The target is a bacterial MCM OB domain-containing protein.

Target sequence: MKRPSPEKLREWQSRARLKNAIVPFFFEVFPTKVLIICGECRREFQRNLIPRVDEPTFICPEESCRARNWVPVRFDFK

Starting antibody Fv, numbered sequentially along each chain: VH: QVQLQESGPGLVKPSQTLSLTCSFSGFSATNYNYYDGWIRQPSGKGLEWLAYISSRGRTSYNPSLKSRLTISKDTSKNQVSLKITSVTAADTAVYFCARLVPWQETYWGQGTLVTVSS VL: DIQMTQSTSSLSASVGDRVTITCRASQRIFNLLAWYQQKPGKAVKLLIYYADILQSGVPSRFSGSGSGTDYTLTISSLQQEDFATYFCQQNRELRVTFGQGTKLEIK

Predicted starting complex, target first:
């Protein structure tokens, strides 16, 4: 899904805030990885999806940023 | 409804500092991430990004202008400001403010003309 | 920097025509592309974001498509009010950049 509804986006942002995190600027899900564009500095990075972990939080690798990016994905396969 | 409104001096003399303010209204109070920024358009020319400030305060500047630009925000007034020092005729343009929310559309102000002239 | 190129600076067309405007990015932008309309002396008006999502209130004759580096804006049946300049914009990077514009003129 490329774009959440306004209601879904508010839900994402509420859930991210509970984790002291932000919603990514962009993300794309691959079978074992997620590509993330940091919601703070727009640094592109990839992370492996973690078995049995839904809605993971990943720290931006940019040293001056390090924002926590909460990703609204479910781990269905791995 | 959501509105962005630029406020500026209209006319500025060369070498002075140009100050612009963008006022936001109709946005819900929120802790989610967004970016506020300034874009300008000289007459008959394209659009040029100047600066962004994130909801968390991170700034980013167009490198060709960086030494002359300062972006800041005042969250209590729902305002974002841009200063451009040492202006010349090349800074004459319509100045737009914008708000980008990830996964949503970008919201734009209507623009304010600033003329740099003696 | 990601450069945005609109290879056509102006187009002539008649009311009722199907018009396609193209935009190319210097690198992959993940559909993080918007299309804007601008009439002389007016603010930019957002038409399309995320490459293919129609902004609320924009007529359905406007559509966007593309992926990777190549993107298009299509007007399926041109109306009198559609004569304007059209810009693409990437927001993949913090340093957003714009195409130089394509002016759509009455034939």
């Amino acid at each position: 899904m490329k774009r959440p509804s306004p209601e879904k986006l508010r839900e994402w942002q509420s859930r991210a805030r509970l984790k002291n995190a932000i919603v990514p600027f962009f993300f794309e899900v691959f079978p074992t990885k997620v590509l993330i564009i940091c919601g703070e500095c727009r640094r592109e990075f990839q992370r492996n999806l973690i078995p049995r972990v839904d809605e993971p939080t990943f720290i931006c690798p940019e040293e001056s940023c390090r924002a926590r990016n909460w990703v609204p994905v479910r781990f269905d396969f791995k | 409804q959501v509105q962005l409104q630029e406020s500026g001096p209209g006319l500025v003399k060369p070498s002075q500092t140009l100050s612009l303010t963008c006022s936001f209204s109709g946005f819900s109070a929120t802790n989610y991430n967004y970016y506020d920024g300034w874009i300008r358009q000289p007459s008959g020319k394209g659009l040029e990004w100047l600066a962004y400030i994130s909801s968390r305060g991170r700034t980013s500047y167009n490198p060709s202008l960086k030494s002359r630009l300062t972006i800041s925000k005042d969250t209590s007034k729902n305002q974002v400001s841009l200063k451009i020092t040492s202006v010349t005729a090349a800074d004459t343009a319509v100045y737009f403010c914008a708000r980008l929310v990830p996964w949503q559309e970008t919201y734009w102000g209507q623009g304010t003309l600033v003329t740099v002239s003696s | 920097d990601i450069q945005m190129t609109q290879s056509t600076s102006s187009l002539s067309a008649s009311v009722g025509d199907r018009v396609t405007i193209t935009c190319r990015a210097s690198q992959r932008i993940f559909n993080l592309l918007a299309w804007y309309q601008q009439k002389p002396g007016k603010a930019v008006k957002l038409l399309i974001y995320y490459a293919d999502i129609l902004q609320s209130g924009v007529p359905s004759r406007f559509s966007g498509s593309g992926s990777g580096t190549d993107y298009t804006l299509t007007i399926s049946s041109l109306q009198q009010e559609d004569f304007a300049t059209y810009f693409c914009q990437q927001n993949r990077e913090l340093r957003v950049t714009f195409g130089q514009g394509t002016k759509l003129e009455i034939k």

All structures and binding effects described here are predicted by computation, not measured in a laboratory.

## Design 1

In the starting antibody, heavy-chain Y35, P102 and W103 all touch target F25. Y35 also meets target G39, E40 and R42, while W103 lies against target R3, P4, L9, W12, F26 and F27. Is the heavy-chain Y35W/P102L/W103Y variant predicted to be the better binder?

Result: Yes, predicted better, and it becomes the running best. W35 rests on target F25 and R42, L102 adds target V23, and Y103 trades target F26 and F27 for M1 and V23. Better packing around target F25 may explain the gain, but no single change can take the credit.

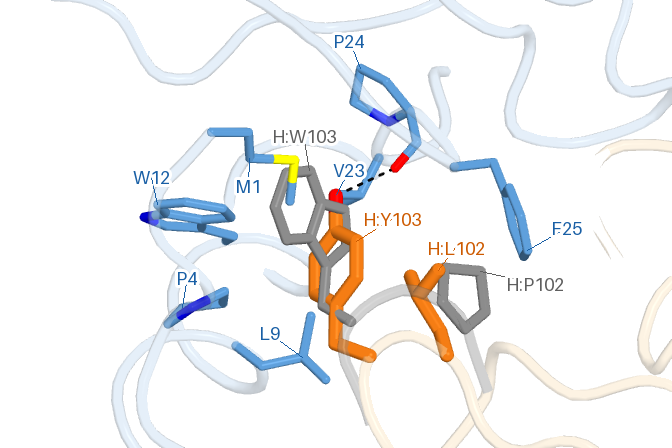
Heavy-chain W103Y/P102L near target W12, V23 and F25, with old side chains gray, new ones orange and target residues blue. The close-ups each come from a single predicted structure, whose polar contacts are dashed; the text follows the consensus of the predictions, so the two can differ.

## Design 2

Heavy-chain E105, in CDR-H3, has no lasting contact with the target. Is E105P expected to make the antibody stick better?

Result: No, predicted binding is far worse. P105 also stays off the target, but heavy-chain W35 and L100 lose target F25. Proline restricts the backbone and may distort the loop.

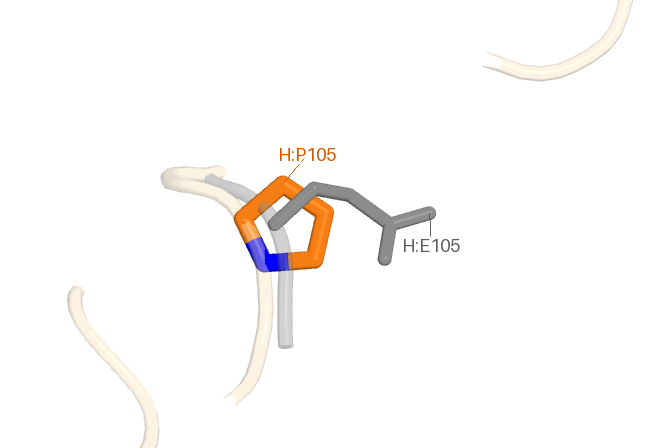
Heavy-chain E105P, with no target residue near enough to draw.

## Design 3

Heavy-chain Y32 grazes target Q13, while heavy-chain W35 and L102 share target F25. True or false: the heavy-chain Y32D/W35Y/L102F variant is predicted to bind less tightly than the running best.

Result: False; predicted binding is roughly equal, and the changes are not kept. D32 forms a salt bridge with target R17, Y35 hydrogen-bonds to the target backbone at C38 and G39, and F102 covers target P24, F25 and G39. Gains and losses may cancel.

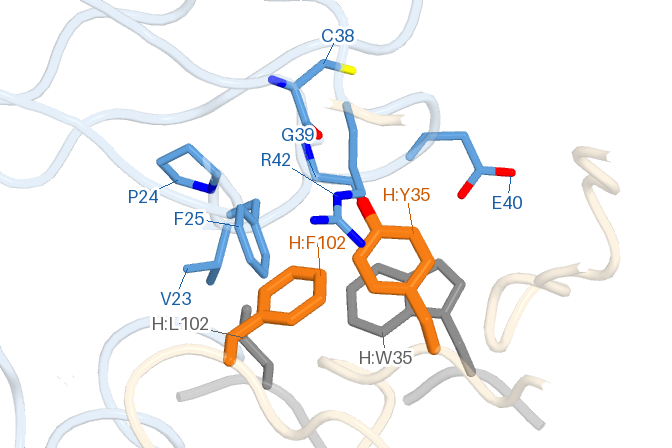
Heavy-chain W35Y/L102F near target P24, F25, G39 and R42.

## Design 4

Heavy-chain L102 sits against target V23 and F25. Does L102P, which restores the starting residue, improve predicted recognition of the target?

Result: No, predicted recognition worsens greatly. P102 reaches only target F25, and heavy-chain Y103 loses its backbone hydrogen bond to target R3. Leucine probably offers both a longer nonpolar reach and a less constrained backbone.

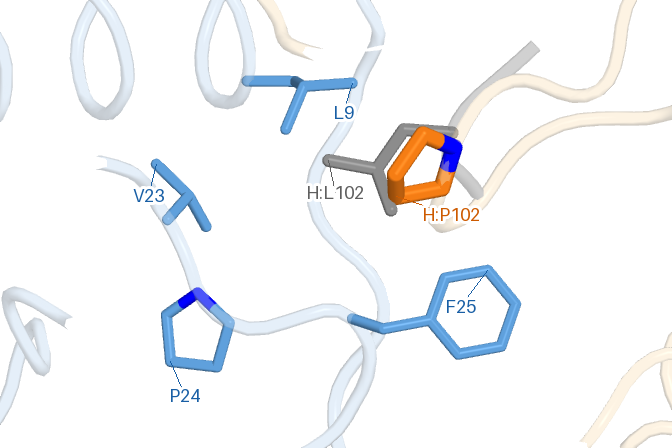
Heavy-chain L102P near target V23, P24 and F25.

## Design 5

Heavy-chain Y103 nestles among target M1, P4, L9, W12, V23 and F25 and hydrogen-bonds to the backbone of target P24. State whether Y103L is favourable or unfavourable for predicted binding.

Result: Strongly unfavourable in the prediction. L103 loses target L9, W12 and V23, along with the bond to P24. This pocket seems to need a large ring with a hydrogen-bond donor, which tyrosine and tryptophan offer and leucine lacks.

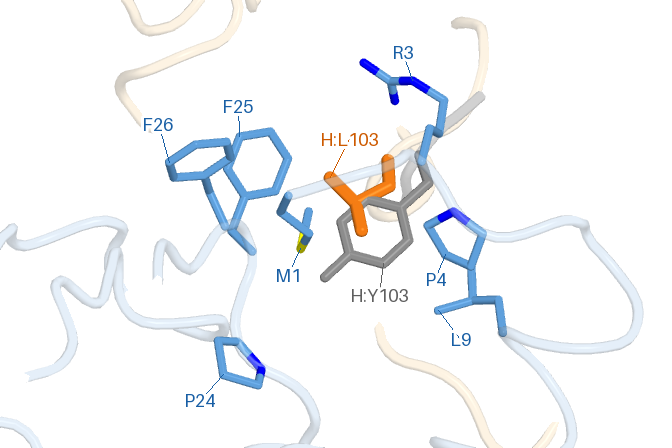
Heavy-chain Y103L near target P4, L9, P24 and F25.

## Design 6

Heavy-chain R58 contacts target E40 and S64, heavy-chain Y103 fills the pocket by target W12, and light-chain F30 covers target F26, L35, I37 and E44. With heavy-chain R58P/Y103N and light-chain F30Y, is the antibody predicted to become less sticky toward the target?

Result: Yes, it is predicted to be far less sticky. No reliable bound arrangement emerges, so the new contacts are unknown. Losing the ring at heavy-chain 103 is a plausible cause, given Design 5, but the other changes may contribute.

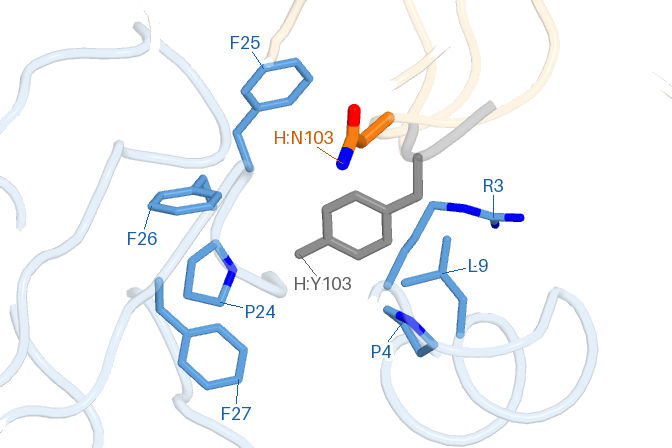
Heavy-chain Y103N near target P4, L9, P24 and F25.

## Design 7

Light-chain L32, in CDR-L1, leans on target F25. Is the L32D variant predicted to be the better binder here?

Result: No, predicted worse. D32 still touches target F25, but heavy-chain W35 and L100 no longer do. A charged group is probably costly to shield from water beside this nonpolar ring.

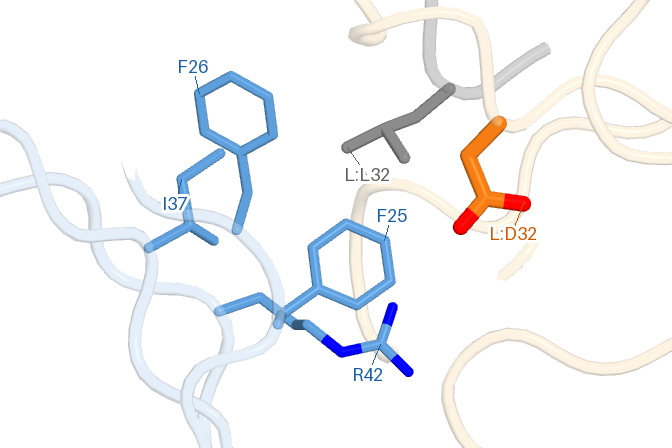
Light-chain L32D near target F25, F26, I37 and R42.

## Design 8

Heavy-chain W35, in CDR-H1, lies against target F25 and R42. Is W35Y on its own expected to make the antibody stick better?

Result: No, it makes predicted binding far worse. Y35 keeps target R42 and hydrogen-bonds to the backbone of target G39, but leaves F25. Tryptophan's broader ring seems to matter more than that bond. This also suggests that the accompanying changes in Design 3 compensate for tyrosine.

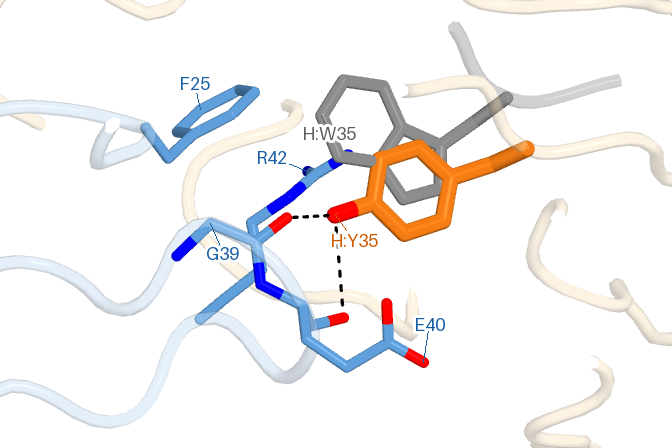
Heavy-chain W35Y near target F25, G39, E40 and R42.

## Design 9

Heavy-chain W35 touches target F25 and R42, heavy-chain V101 makes no consistent contact, and the backbone of light-chain E93 hydrogen-bonds to target R42. True or false: heavy-chain W35Y/V101I with light-chain E93S is predicted to bind less tightly than the running best.

Result: True, it is predicted to bind much less tightly. Y35 keeps target F25 and bonds to target G39 but loses R42. I101 stays off the target, and S93 preserves the backbone bond. Removing tryptophan could account for the drop, as in Design 8.

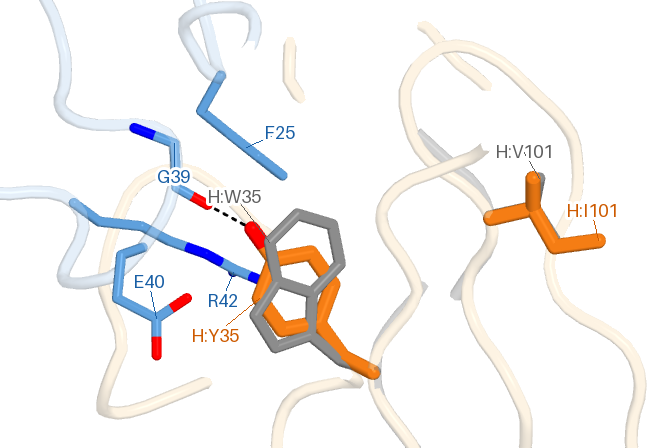
Heavy-chain W35Y/V101I near target F25, G39, E40 and R42.

## Design 10

Heavy-chain R58, in CDR-H2, rests on target E40 and hydrogen-bonds to target S64. Does R58Y improve predicted recognition of the target?

Result: Yes, predicted recognition improves, and R58Y joins the running best. Y58 lies across target E40, C41, S64 and C65, still hydrogen-bonding to S64. Heavy-chain N33 and W35 also gain bonds to target E40, although some light-chain packing is lost. The ring probably covers the cysteines better than arginine does, while keeping a polar tip.

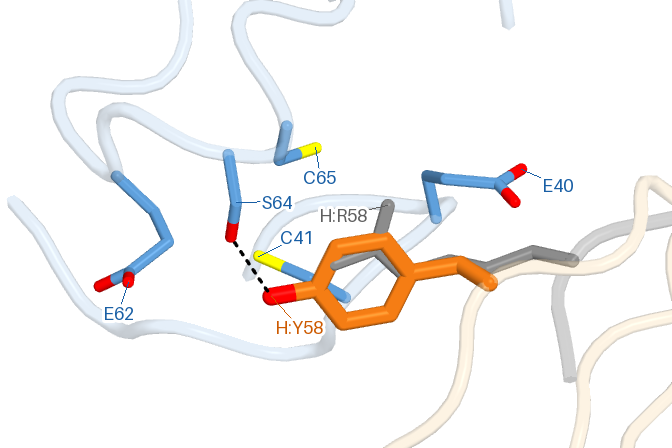
Heavy-chain R58Y near target E40, C41, S64 and C65.

## Design 11

In the running best, heavy-chain Y32 touches target L9. State whether Y32E is favourable or unfavourable for predicted binding.

Result: Neither; it is predicted to be neutral and is not kept. E32 forms a salt bridge with target R17, but heavy-chain N31 and N33 lose hydrogen bonds to the target. Those losses may offset the charge pair.

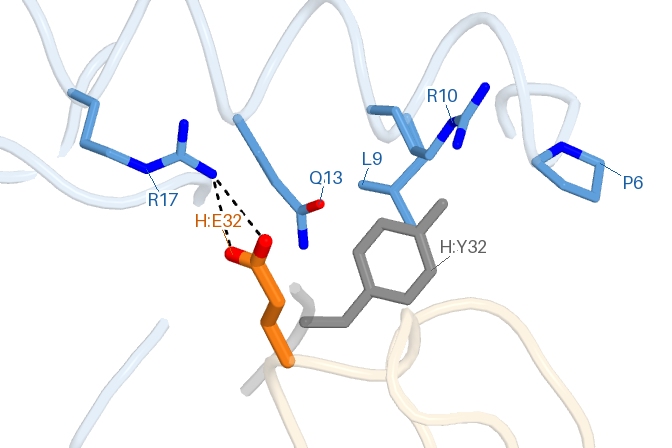
Heavy-chain Y32E near target L9, Q13 and R17.

## Design 12

Heavy-chain N33, in CDR-H1, hydrogen-bonds to target E40 and the backbone of target G39. With N33R, is the antibody predicted to become less sticky?

Result: No, it is predicted to be about equally sticky, so the running best stands. R33 touches target I22 and forms a salt bridge with target E40, while heavy-chain R56 loses its own bridge to E40. One arginine seems simply to replace the other.

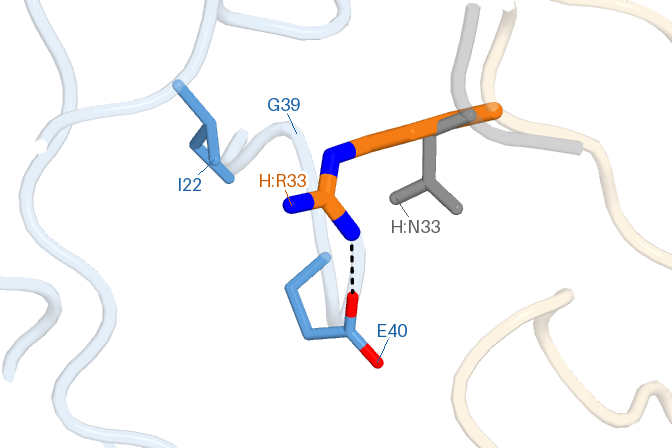
Heavy-chain N33R near target I22, G39 and E40.

## Design 13

Heavy-chain N33 reaches target G39 and E40, and glutamine carries the same amide on a longer arm. Is the N33Q variant predicted to be the better binder here?

Result: Yes, predicted better, and it becomes the running best. Q33 gives up target E40 but touches target I22 and hydrogen-bonds to target Q13 and the target backbone at V23 and G39. The extra length probably lets the amide link these separate stretches of the target.

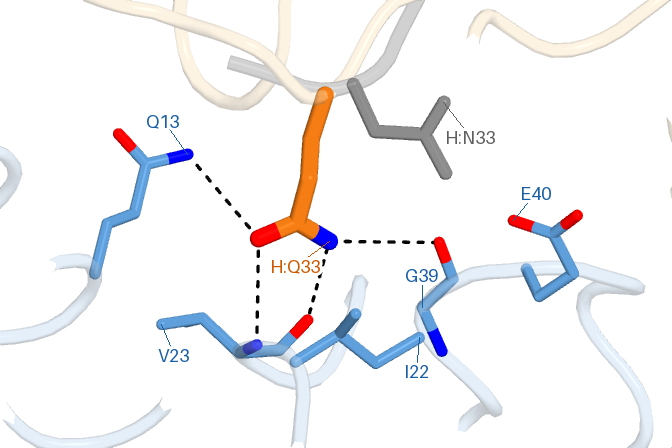
Heavy-chain N33Q near target Q13, I22, V23 and G39.

## Design 14

Light-chain F30, in CDR-L1, spreads over the target's strands at F26, L35, I37 and E44. Is F30I expected to make the antibody stick better?

Result: No, predicted binding stays roughly where it was, and F30 remains. I30 touches only target F26, which suggests that the ring's other contacts add little.

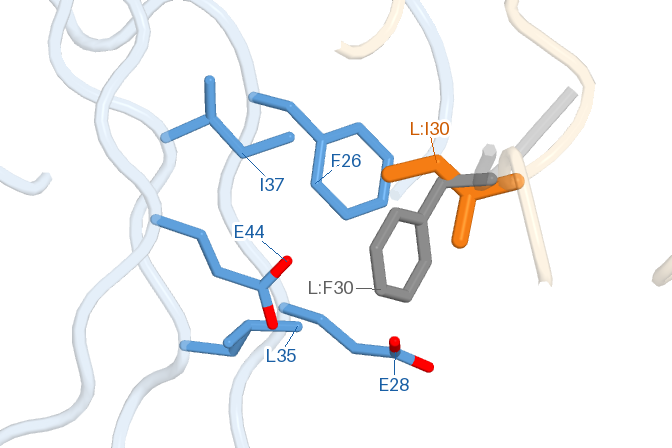
Light-chain F30I near target F26, L35, I37 and E44.

## Design 15

Light-chain F30M puts a flexible side chain where the ring meets target F26, L35, I37 and E44. True or false: this variant is predicted to bind less tightly than the running best.

Result: False; predicted binding is roughly equal, and the change is not kept. M30, like isoleucine, retains only target F26. A nonpolar contact there may be all this position needs.

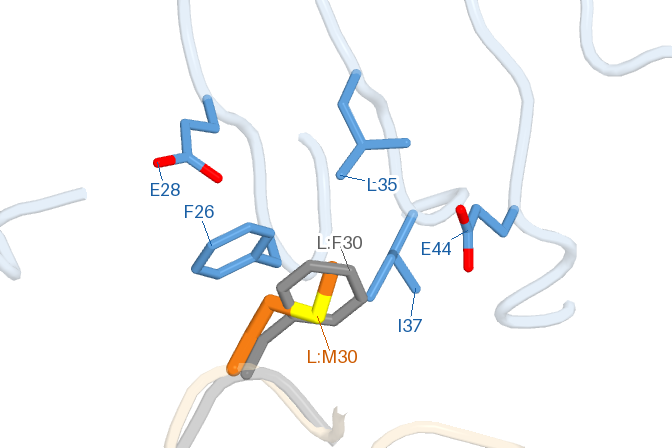
Light-chain F30M near target F26, L35, I37 and E44.

## Design 16

Heavy-chain Y32 now lies against target Q13 and R17, light-chain I53 brushes target R3, and the backbone of light-chain N91 hydrogen-bonds to target R42. Does heavy-chain Y32E with light-chain I53T/N91Y improve predicted recognition?

Result: No; predicted recognition is essentially unaffected, and the running best stands. E32 pairs with target R17, T53 hydrogen-bonds to target R3, and Y91 trades target R42 for F25. Losses elsewhere, including heavy-chain W35's contact with target R42, may balance the gains.

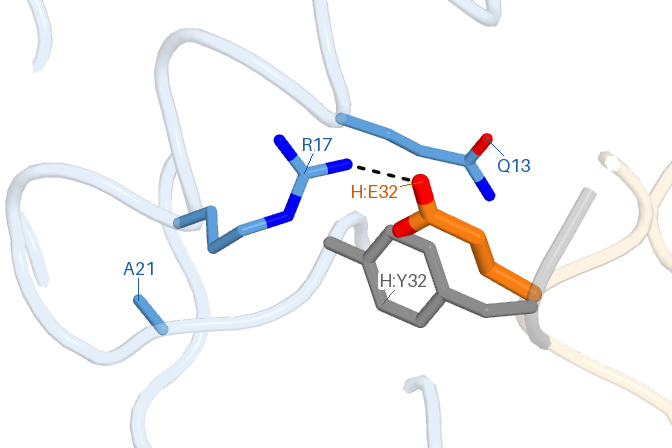
Heavy-chain Y32E near target Q13, R17 and A21.

## Design 17

Heavy-chain Q33 touches target I22 and hydrogen-bonds to target Q13, V23 and G39. State whether Q33Y is favourable or unfavourable for predicted binding.

Result: Unfavourable in the prediction. Y33 rests against target Q13 and I22 but makes none of those hydrogen bonds. A bulky ring apparently cannot replace a well-placed amide.

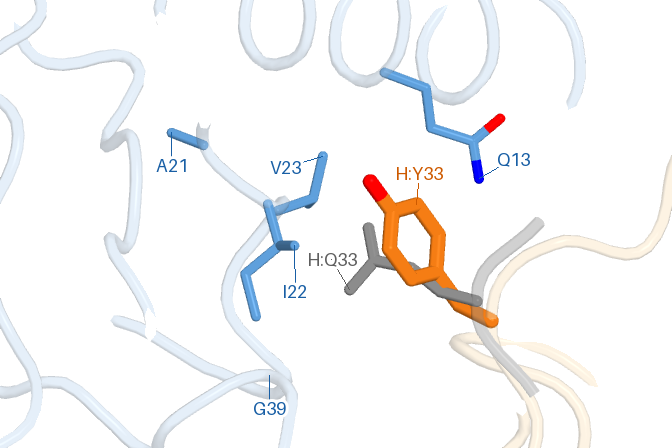
Heavy-chain Q33Y near target Q13, I22, V23 and G39.

## What the predictions favour

The best overall is Design 13, which carries heavy-chain N33Q/Y35W/R58Y/P102L/W103Y and an unchanged light chain. It is predicted to bind far better than the starting antibody, with a confidently modelled interface.

Final sequence: VH: QVQLQESGPGLVKPSQTLSLTCSFSGFSATNYQYWDGWIRQPSGKGLEWLAYISSRGYTSYNPSLKSRLTISKDTSKNQVSLKITSVTAADTAVYFCARLVLYQETYWGQGTLVTVSS VL: DIQMTQSTSSLSASVGDRVTITCRASQRIFNLLAWYQQKPGKAVKLLIYYADILQSGVPSRFSGSGSGTDYTLTISSLQQEDFATYFCQQNRELRVTFGQGTKLEIK

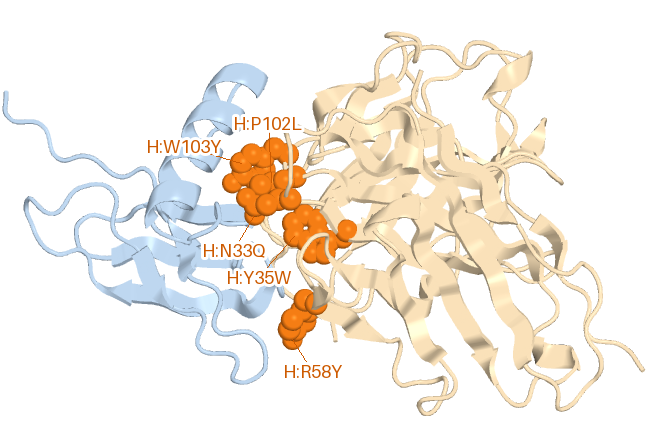
The whole final complex, with the target pale blue, the antibody pale orange and side chains that differ from the start as orange spheres.

The predictions favour nonpolar packing around target F25, supplied by heavy-chain W35 and L102 and light-chain L32. At heavy-chain 103 they favour an aromatic residue that reaches target L9 and W12 and hydrogen-bonds to target P24, although tyrosine is never compared with tryptophan in isolation. They also favour glutamine at heavy-chain 33, bonding to the target backbone, and tyrosine at heavy-chain 58, covering target C41 and C65.

Light-chain 30 tolerates other nonpolar side chains, and new salt bridges from heavy-chain 32 or 33 bring no clear predicted gain. The predictions argue against proline at heavy-chain 102 or 105, a smaller nonaromatic residue at 103, tyrosine in place of Q33, tyrosine at 35 without compensating changes, and a negative charge at light-chain 32.